Biochemist: The target is a bacterial Dabb family protein, and the binder is a nanobody.

Target sequence: MFTHVVLFWLKPGTPESARLALESDCTNLLGQIPGLKLISVGRPAMTPRDVVDNSYDIGLCTAFESSEGHDVYQKHPLHLDFISRNKAHWDRVRVVDFK

Starting nanobody: QWQLVESGGGLVQAGGSLRLSCTASGFPIGEESMGWYRQTAGNEREWVAIITEDGIIFYADSVKGRFTISRDNAKNTVYLQMNSLKPEDTAVYYCAALQLGPEFKIHWGQGTPVTVSS

Structure prediction before any mutation:
């Protein structure tokens, strides 16, 4: 299993409507891409431990059977649509991939 | 400069076929994802078919089984074979080069009109 985790920090002044659109696009665009075993999108859970990073705005977790499935996902037209619609609001993006 | 020139559009009756061609200059198409999009009046361009640099192919559900994307890297040309055409396939068809990277960018041709009469 290949797990792909993305944390988004949005630009200062980004409105709530843009935050909601980012979450909705994860579900409605990314969630329709074939080969996903898991997709989850949300905001910091605020777990009360010192090691927890709560500084991001939106978190996205996806999982695939293999790295090949992740590669197909990255090139999929729906993933490209997601980027085109949302990237103007991104200040910082951190990606963690593990298998 | 990356340039894309489409050809092969026209008027055809429902059930007919057309083959669109897109010749690229300024870059080798084998290194990029290439595709076809279409646009009807008053609507956004929508993807139709994409072929990646490593040969993975995607089709929109509305054209799956009827349209075939292919490429000839030696001619720097990508094709769209459109069979069993329907009136709802009427649109301006655009060739696209999808430059993947830190600054994702789509490069467009001028478009070739396709009209499918009922």
């Amino acid at each position: 299993m290949f797990t792909h985790v993305v944390l988004f920090w949005l630009k200062p002044g980004t409105p709530e409507s843009a935050r909601l659109a980012l979450e909705s696009d994860c579900t409605n665009l990314l969630g329709q891409i074939p080969g996903l075993k898991l997709i989850s999108v949300g905001r910091p859970a605020m777990t009360p431990r010192d090691v927890v990073d709560n500084s991001y705005d939106i978190g996205l977790c996806t999982a695939f059977e293999s790295s090949e499935g992740h590669d197909v996902y990255q090139k999929h037209p729906l993933h490209l649509d997601f980027i085109s619609r949302n990237k103007a609001h991104w200040d910082r993006v951190r990606v963690v991939d593990f298998k | 400069q990356w340039q894309l020139v489409e050809s092969g559009g026209g008027l055809v009756q429902a059930g007919g076929s057309l083959r669109l061609s897109c010749t690229a200059s300024g870059f080798p198409i084998g290194e990029e994802s290439m595709g076809w999009y279409r646009q009807t009046a008053g609507n956004e361009r929508e993807w139709v078919a994409i072929i990646t640099e490593d040969g993975i192919i995607f089709y929109a559900d509305s054209v799956k089984g009827r349209f075939t994307i292919s490429r000839d890297n030696a001619k720097n040309t990508v094709y769209l074979q459109m069979n069993s055409l329907k009136p709802e396939d009427t649109a301006v068809y655009y060739c696209a080069a999808l430059q993947l990277g830190p600054e994702f960018k789509i490069h467009w041709g001028q478009g070739t009109p396709v009209t499918v009469s009922s």

Where is the site?

Structural biologist: On a mostly helical stretch of the target, from Val72 to Lys87. Numbering is sequential along each chain, with no antibody scheme. All structures and effects on binding here are computed estimates rather than measurements.

Biochemist: Take I29V in CDR1 with D54G and I57L in CDR2. The starting design has no reliable pose, so its contacts are unknown. What happens to binding?

Structural biologist: It is predicted to go down. This variant has no reliable pose either, so contacts cannot explain why. The start remains the incumbent, our best design so far.

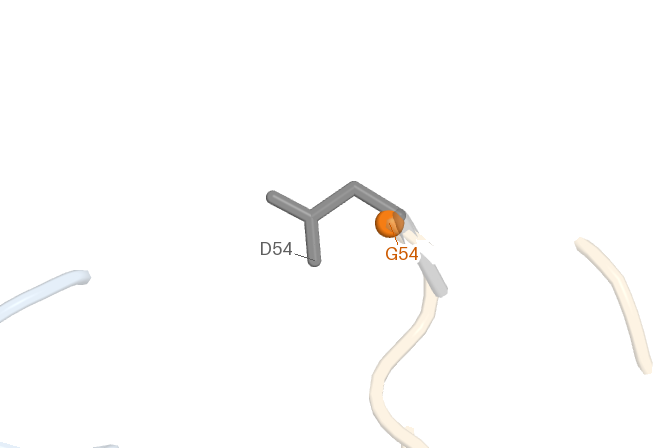
D54G, with the old binder laid onto the new pose, the old side chain gray and the new orange; target residues, otherwise blue, are too distant to draw. The close-ups each come from a single predicted structure, whose polar contacts are dashed; the text goes by what most predictions agree on, which may be fewer bonds.

Biochemist: Again without known contacts, consider S33I in CDR1, T52V in CDR2 and G101E in CDR3. Is this variant a stronger binder?

Structural biologist: Yes, it is predicted to be stronger and becomes the incumbent. Ile33 rests against target Leu80 and Val52 against target Lys75, while Glu101 has no consistent partner. Added nonpolar contact may help, but no single replacement can take the credit.

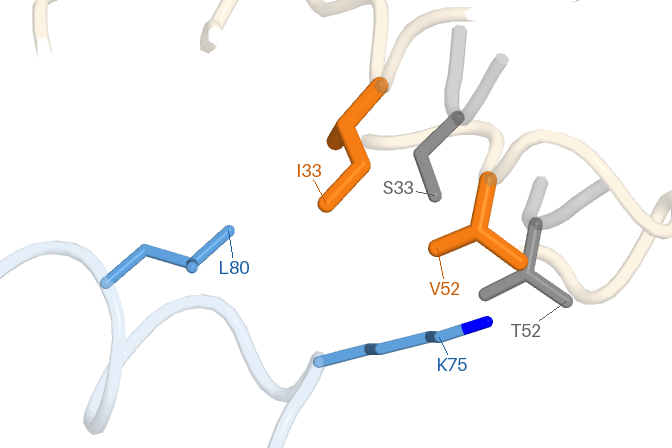
T52V and S33I beside target Lys75 and Leu80.

Biochemist: In this incumbent, Glu53 of CDR2 forms a salt bridge with target Lys75. Does E53R compromise binding?

Structural biologist: Yes, severely, in the prediction, and no dependable pose remains. Arginine probably turns attraction to the lysine into repulsion.

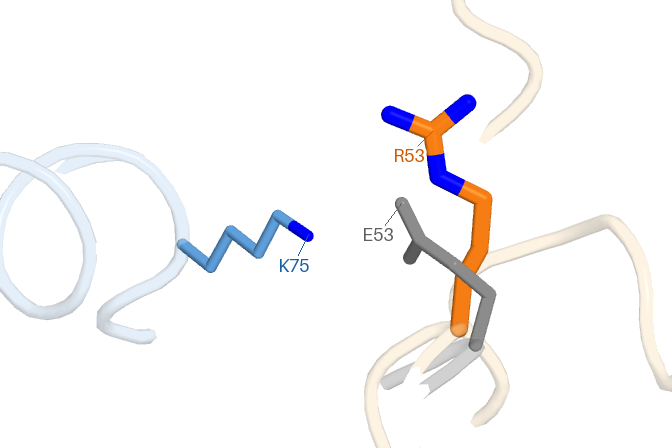
E53R laid onto the earlier pose, with target Lys75.

Biochemist: Asp54 also pairs with target Lys75. In CDR3, Phe104 lies against target Leu80, Ile83, Ser84 and Lys87, and Ile106 grazes that serine. Should I expect D54E, F104M and I106S together to leave binding intact, or change it?

Structural biologist: Expect a large change for the worse, with no clear pose. A longer acid may misalign the salt bridge, and losing the ring may loosen packing, but these effects are entangled.

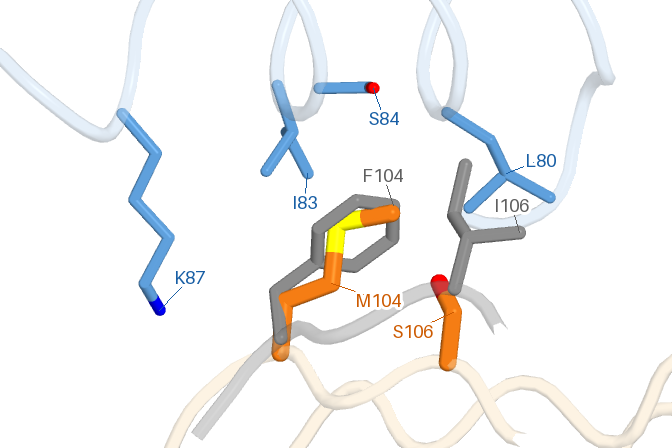
F104M and I106S with target Leu80, Ile83, Ser84 and Lys87.

Biochemist: Ile50 in CDR2 touches target Pro77. True or false: I50W would impair recognition?

Structural biologist: True, predicted recognition suffers greatly, and the placement becomes uncertain. Tryptophan is probably too bulky beside the proline.

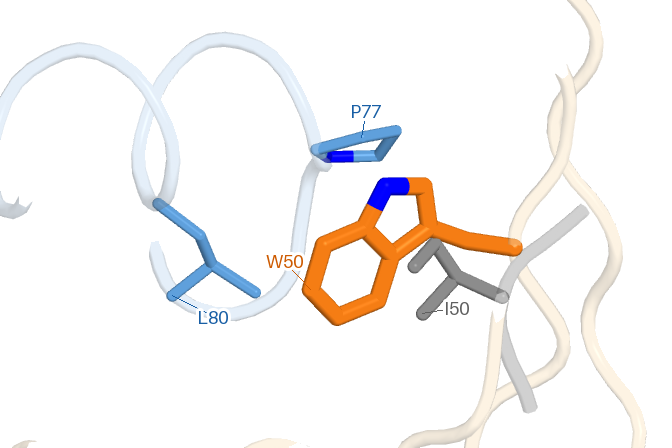
I50W near target Pro77 and Leu80.

Biochemist: Phe104 covers the patch around target Leu80 and Ile83. What happens to binding with F104D?

Structural biologist: Computed binding falls sharply, leaving no trustworthy pose. A small, charged aspartate presumably cannot cover those hydrophobic side chains and is costly to bury.

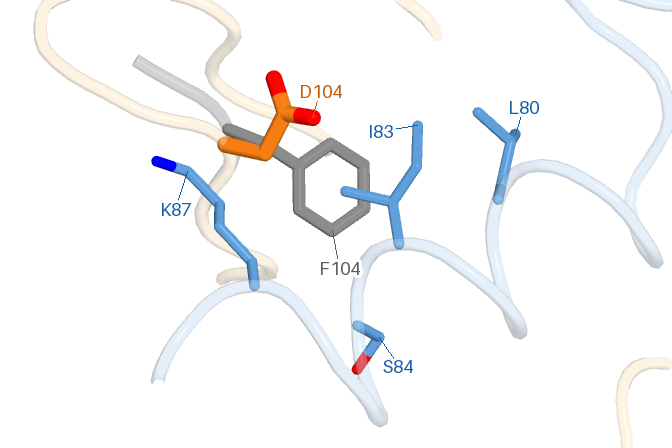
F104D laid onto the earlier pose, with target Leu80, Ile83, Ser84 and Lys87.

Biochemist: Phe58 in CDR2 sits against target Val72, His76 and Pro77. Is the F58M variant a stronger binder?

Structural biologist: No, it is modelled as much weaker, with no settled pose. Methionine is also hydrophobic, which suggests that the ring's flat, rigid shape matters.

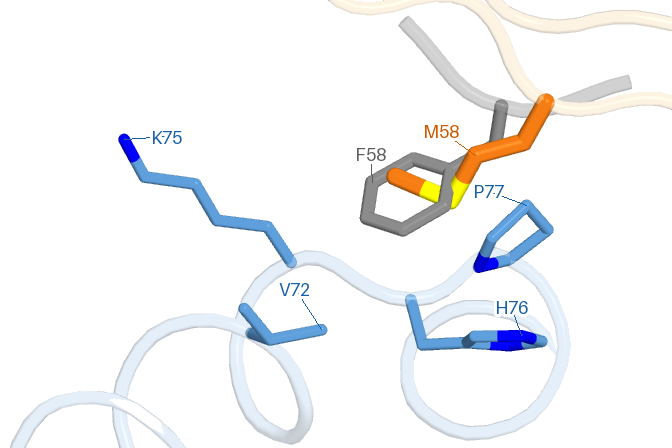
F58M with target Val72, Lys75, His76 and Pro77.

Biochemist: Val52 leans on target Lys75. Does V52T, restoring the starting residue, compromise binding?

Structural biologist: No, it is a predicted improvement and the new incumbent. Thr52 touches the same lysine, so contacts alone don't explain the gain, though a hydroxyl may suit the charged surroundings. The earlier advance apparently comes from S33I, G101E or both, which stay.

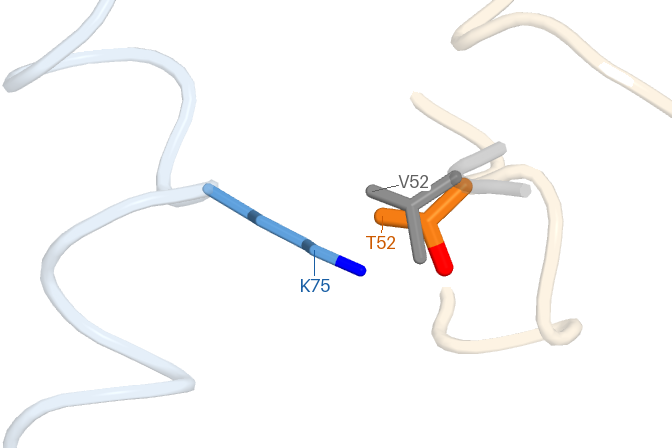
V52T beside target Lys75.

Biochemist: Phe104 now contacts target Leu80, Ile83 and Ser84. Should I expect F104H to leave binding intact, or change it?

Structural biologist: Expect it to be far worse, without a credible pose. Histidine keeps a ring, but probably one too small and polar for this patch.

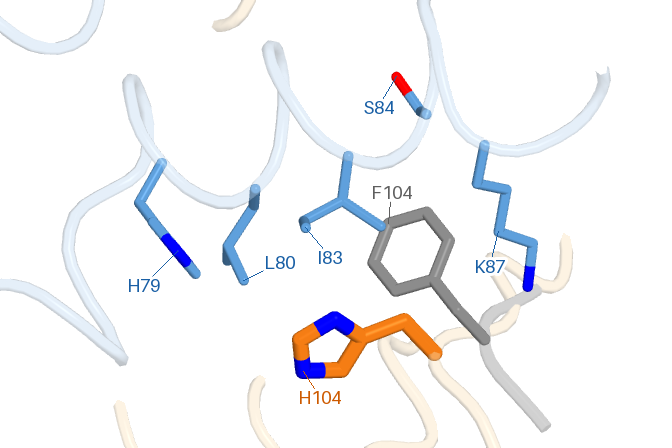
F104H with target His79, Leu80, Ile83, Ser84 and Lys87.

Biochemist: Asp54 pairs with target Lys75, Phe58 spans target Val72, Lys75, His76 and Pro77, and Phe104 covers its usual patch. Combining D54E, F58E and F104Y would impair recognition. True?

Structural biologist: True, the predicted loss is large and the pose unresolved. Putting a charge in place of Phe58 is a plausible cause, though either other replacement could contribute.

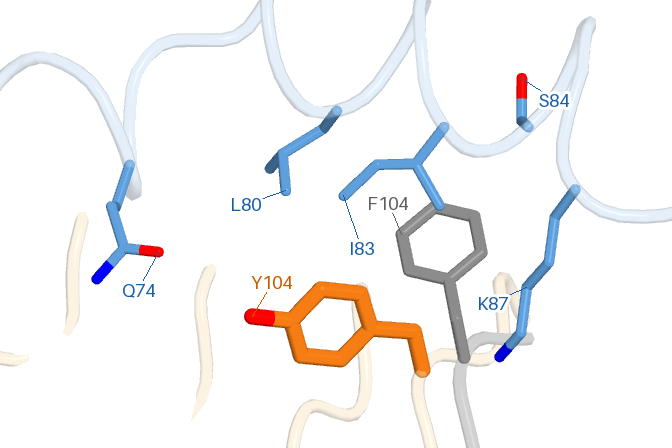
F104Y with target Gln74, Leu80, Ile83, Ser84 and Lys87.

Biochemist: Glu53 bridges to target Lys75, while Leu100 and Glu103 in CDR3 only brush target Leu80 and Lys87, respectively. What happens with E53K, L100V and E103D?

Structural biologist: Predicted binding drops steeply, and new contacts cannot be assigned. The charge reversal echoes E53R, making it the leading suspect, although it isn't isolated here.

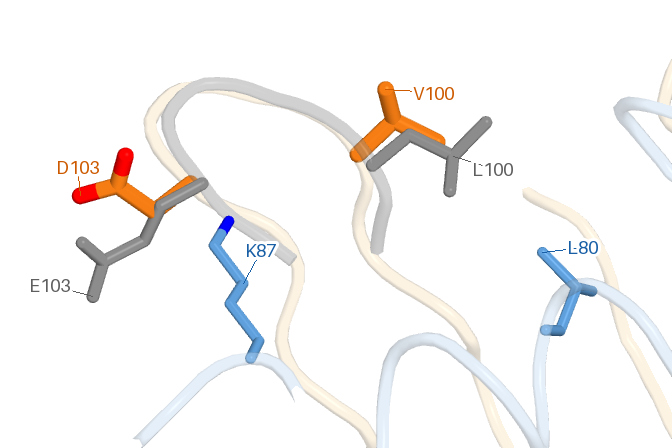
E103D and L100V laid onto the earlier pose, with target Leu80 and Lys87.

Biochemist: Leu98 in CDR3 shares target Leu80 with Phe104, and Glu53 holds its salt bridge. Is the variant with E53V, L98I and F104Y stronger?

Structural biologist: No, it is predicted to be far weaker, with no reliable placement. Valine cannot form a salt bridge, and tyrosine may bring a hydroxyl into nonpolar surroundings. The part played by Ile98 is unknown.

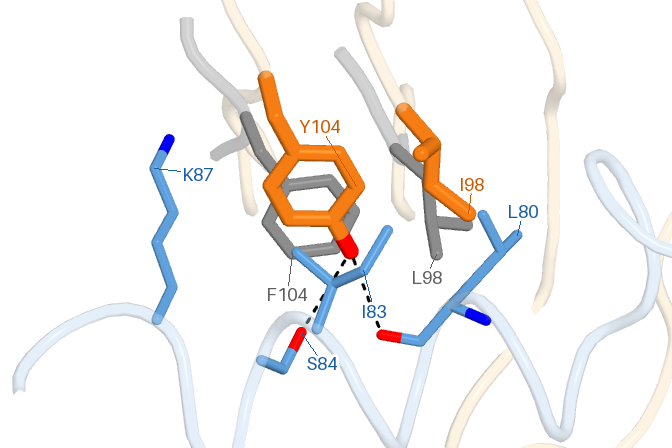
F104Y and L98I with target Leu80, Ile83, Ser84 and Lys87.

Biochemist: E53Q, F58S and L98F replace an acid paired with target Lys75, the ring over target Pro77 and a leucine against target Leu80. Do they compromise binding?

Structural biologist: Yes, heavily, according to the prediction, and the pose is indeterminate. Lost charge, lost aromatic surface and crowding by Phe98 are all possible reasons.

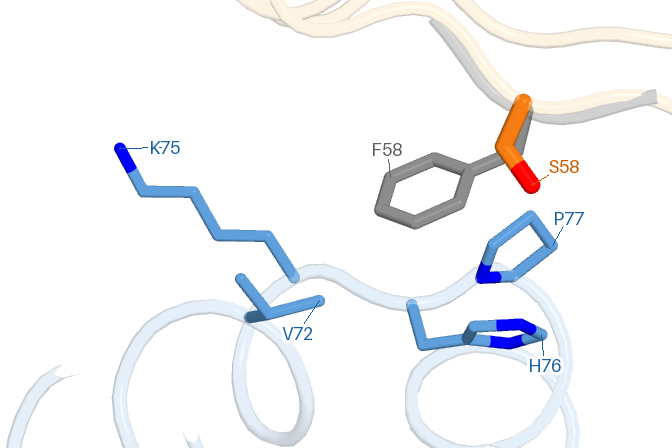
F58S laid onto the earlier pose, with target Val72, Lys75, His76 and Pro77.

Biochemist: Thr52 touches target Lys75, Ile57 has no regular partner, and Ile106 skims target Ser84. Should T52L, I57L and I106M leave binding intact, or change it?

Structural biologist: They change predicted binding greatly for the worse, and no convincing pose emerges. Leu52 might crowd the neighboring salt bridges, but the other replacements cannot be excluded.

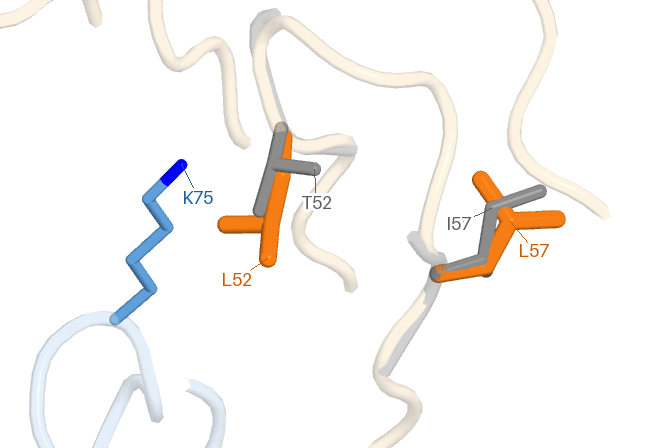
T52L and I57L laid onto the earlier pose, with target Lys75.

Biochemist: Thr52 and Phe58 both meet target Lys75, and Ile106 just reaches target Ser84. Is it true that T52I, F58L and I106M would impair recognition?

Structural biologist: True, modelled recognition is much poorer, with no definite pose. Losing both the hydroxyl and the ring could explain it, consistent with the single replacements at binder positions 52 and 58.

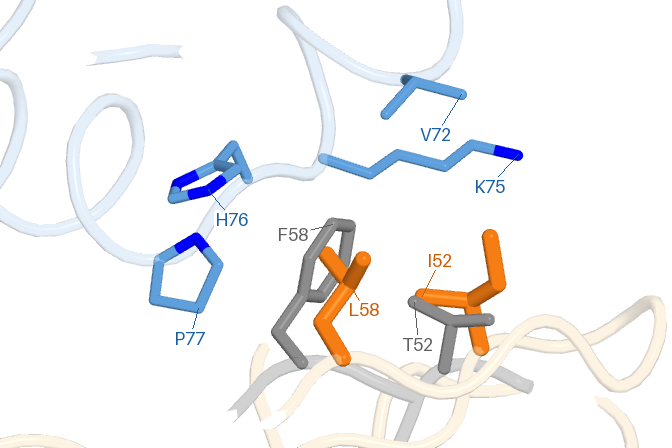
F58L and T52I with target Val72, Lys75, His76 and Pro77.

Biochemist: Return to Phe104, against target Leu80, Ile83 and Ser84. What happens with F104M alone?

Structural biologist: Binding is predicted to fall a long way. Met104 still contacts target Leu80 and Ile83 and makes a backbone hydrogen bond to target Lys87, but the Ser84 contact is gone. A flexible chain probably covers this helix less well than a ring.

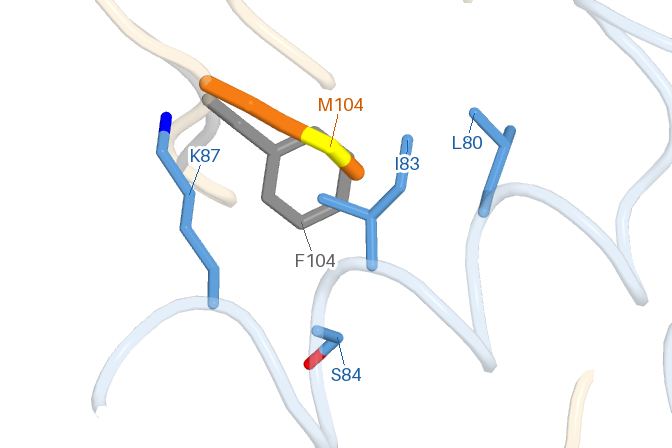
F104M with target Leu80, Ile83, Ser84 and Lys87.

Biochemist: Leu98 rests on target Leu80. Is the L98V variant a stronger binder?

Structural biologist: Yes, it is predicted to be much stronger and becomes the incumbent. Val98 still touches target Leu80, while binder Ile33 loses that contact and now lies against target Lys75. The shorter side chain may let the surfaces settle together, though the contacts hardly explain so large a gain.

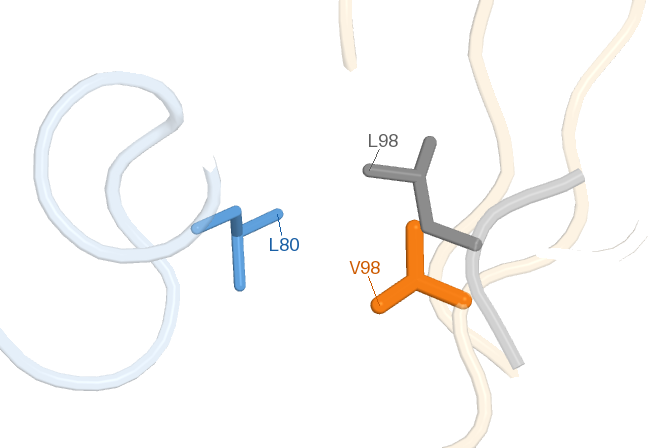
L98V beside target Leu80.

Biochemist: Which design is best overall?

Structural biologist: That one, carrying S33I, L98V and G101E. It has a confidently modelled interface and is predicted to bind far better than the start.

Its sequence: QWQLVESGGGLVQAGGSLRLSCTASGFPIGEEIMGWYRQTAGNEREWVAIITEDGIIFYADSVKGRFTISRDNAKNTVYLQMNSLKPEDTAVYYCAAVQLEPEFKIHWGQGTPVTVSS

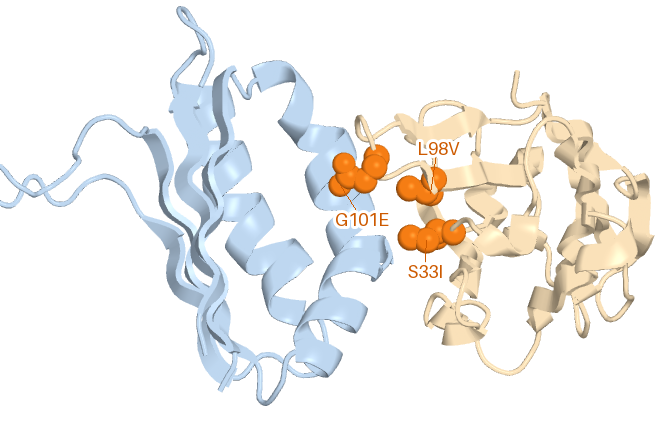
The final complex, with the target pale blue, the binder pale orange and side chains that differ from the start as orange spheres.

Biochemist: What does this target want from a binder?

Structural biologist: The predictions favor acids facing its positive charges. Binder Glu53 and Asp54 pair with target Lys75, with threonine preferred to valine beside them at position 52. Binder Glu103 and framework Glu44 bridge to target Lys87 and Arg85, respectively, though no variant isolates their value.

They also favor two phenylalanines, Phe58 over target Val72 and Lys75 through Pro77, and Phe104 over target Leu80, Ile83, Ser84 and Lys87. Modest aliphatic side chains complete the surface: Ile50 joins framework Trp47 on target Pro77, Ile33 meets target Lys75, and Val98 suits target Leu80 better than leucine does.

In the binder, the predictions argue against positive charge at position 53, tryptophan's bulk at 50, methionine in place of either phenylalanine, and aspartate or histidine at 104.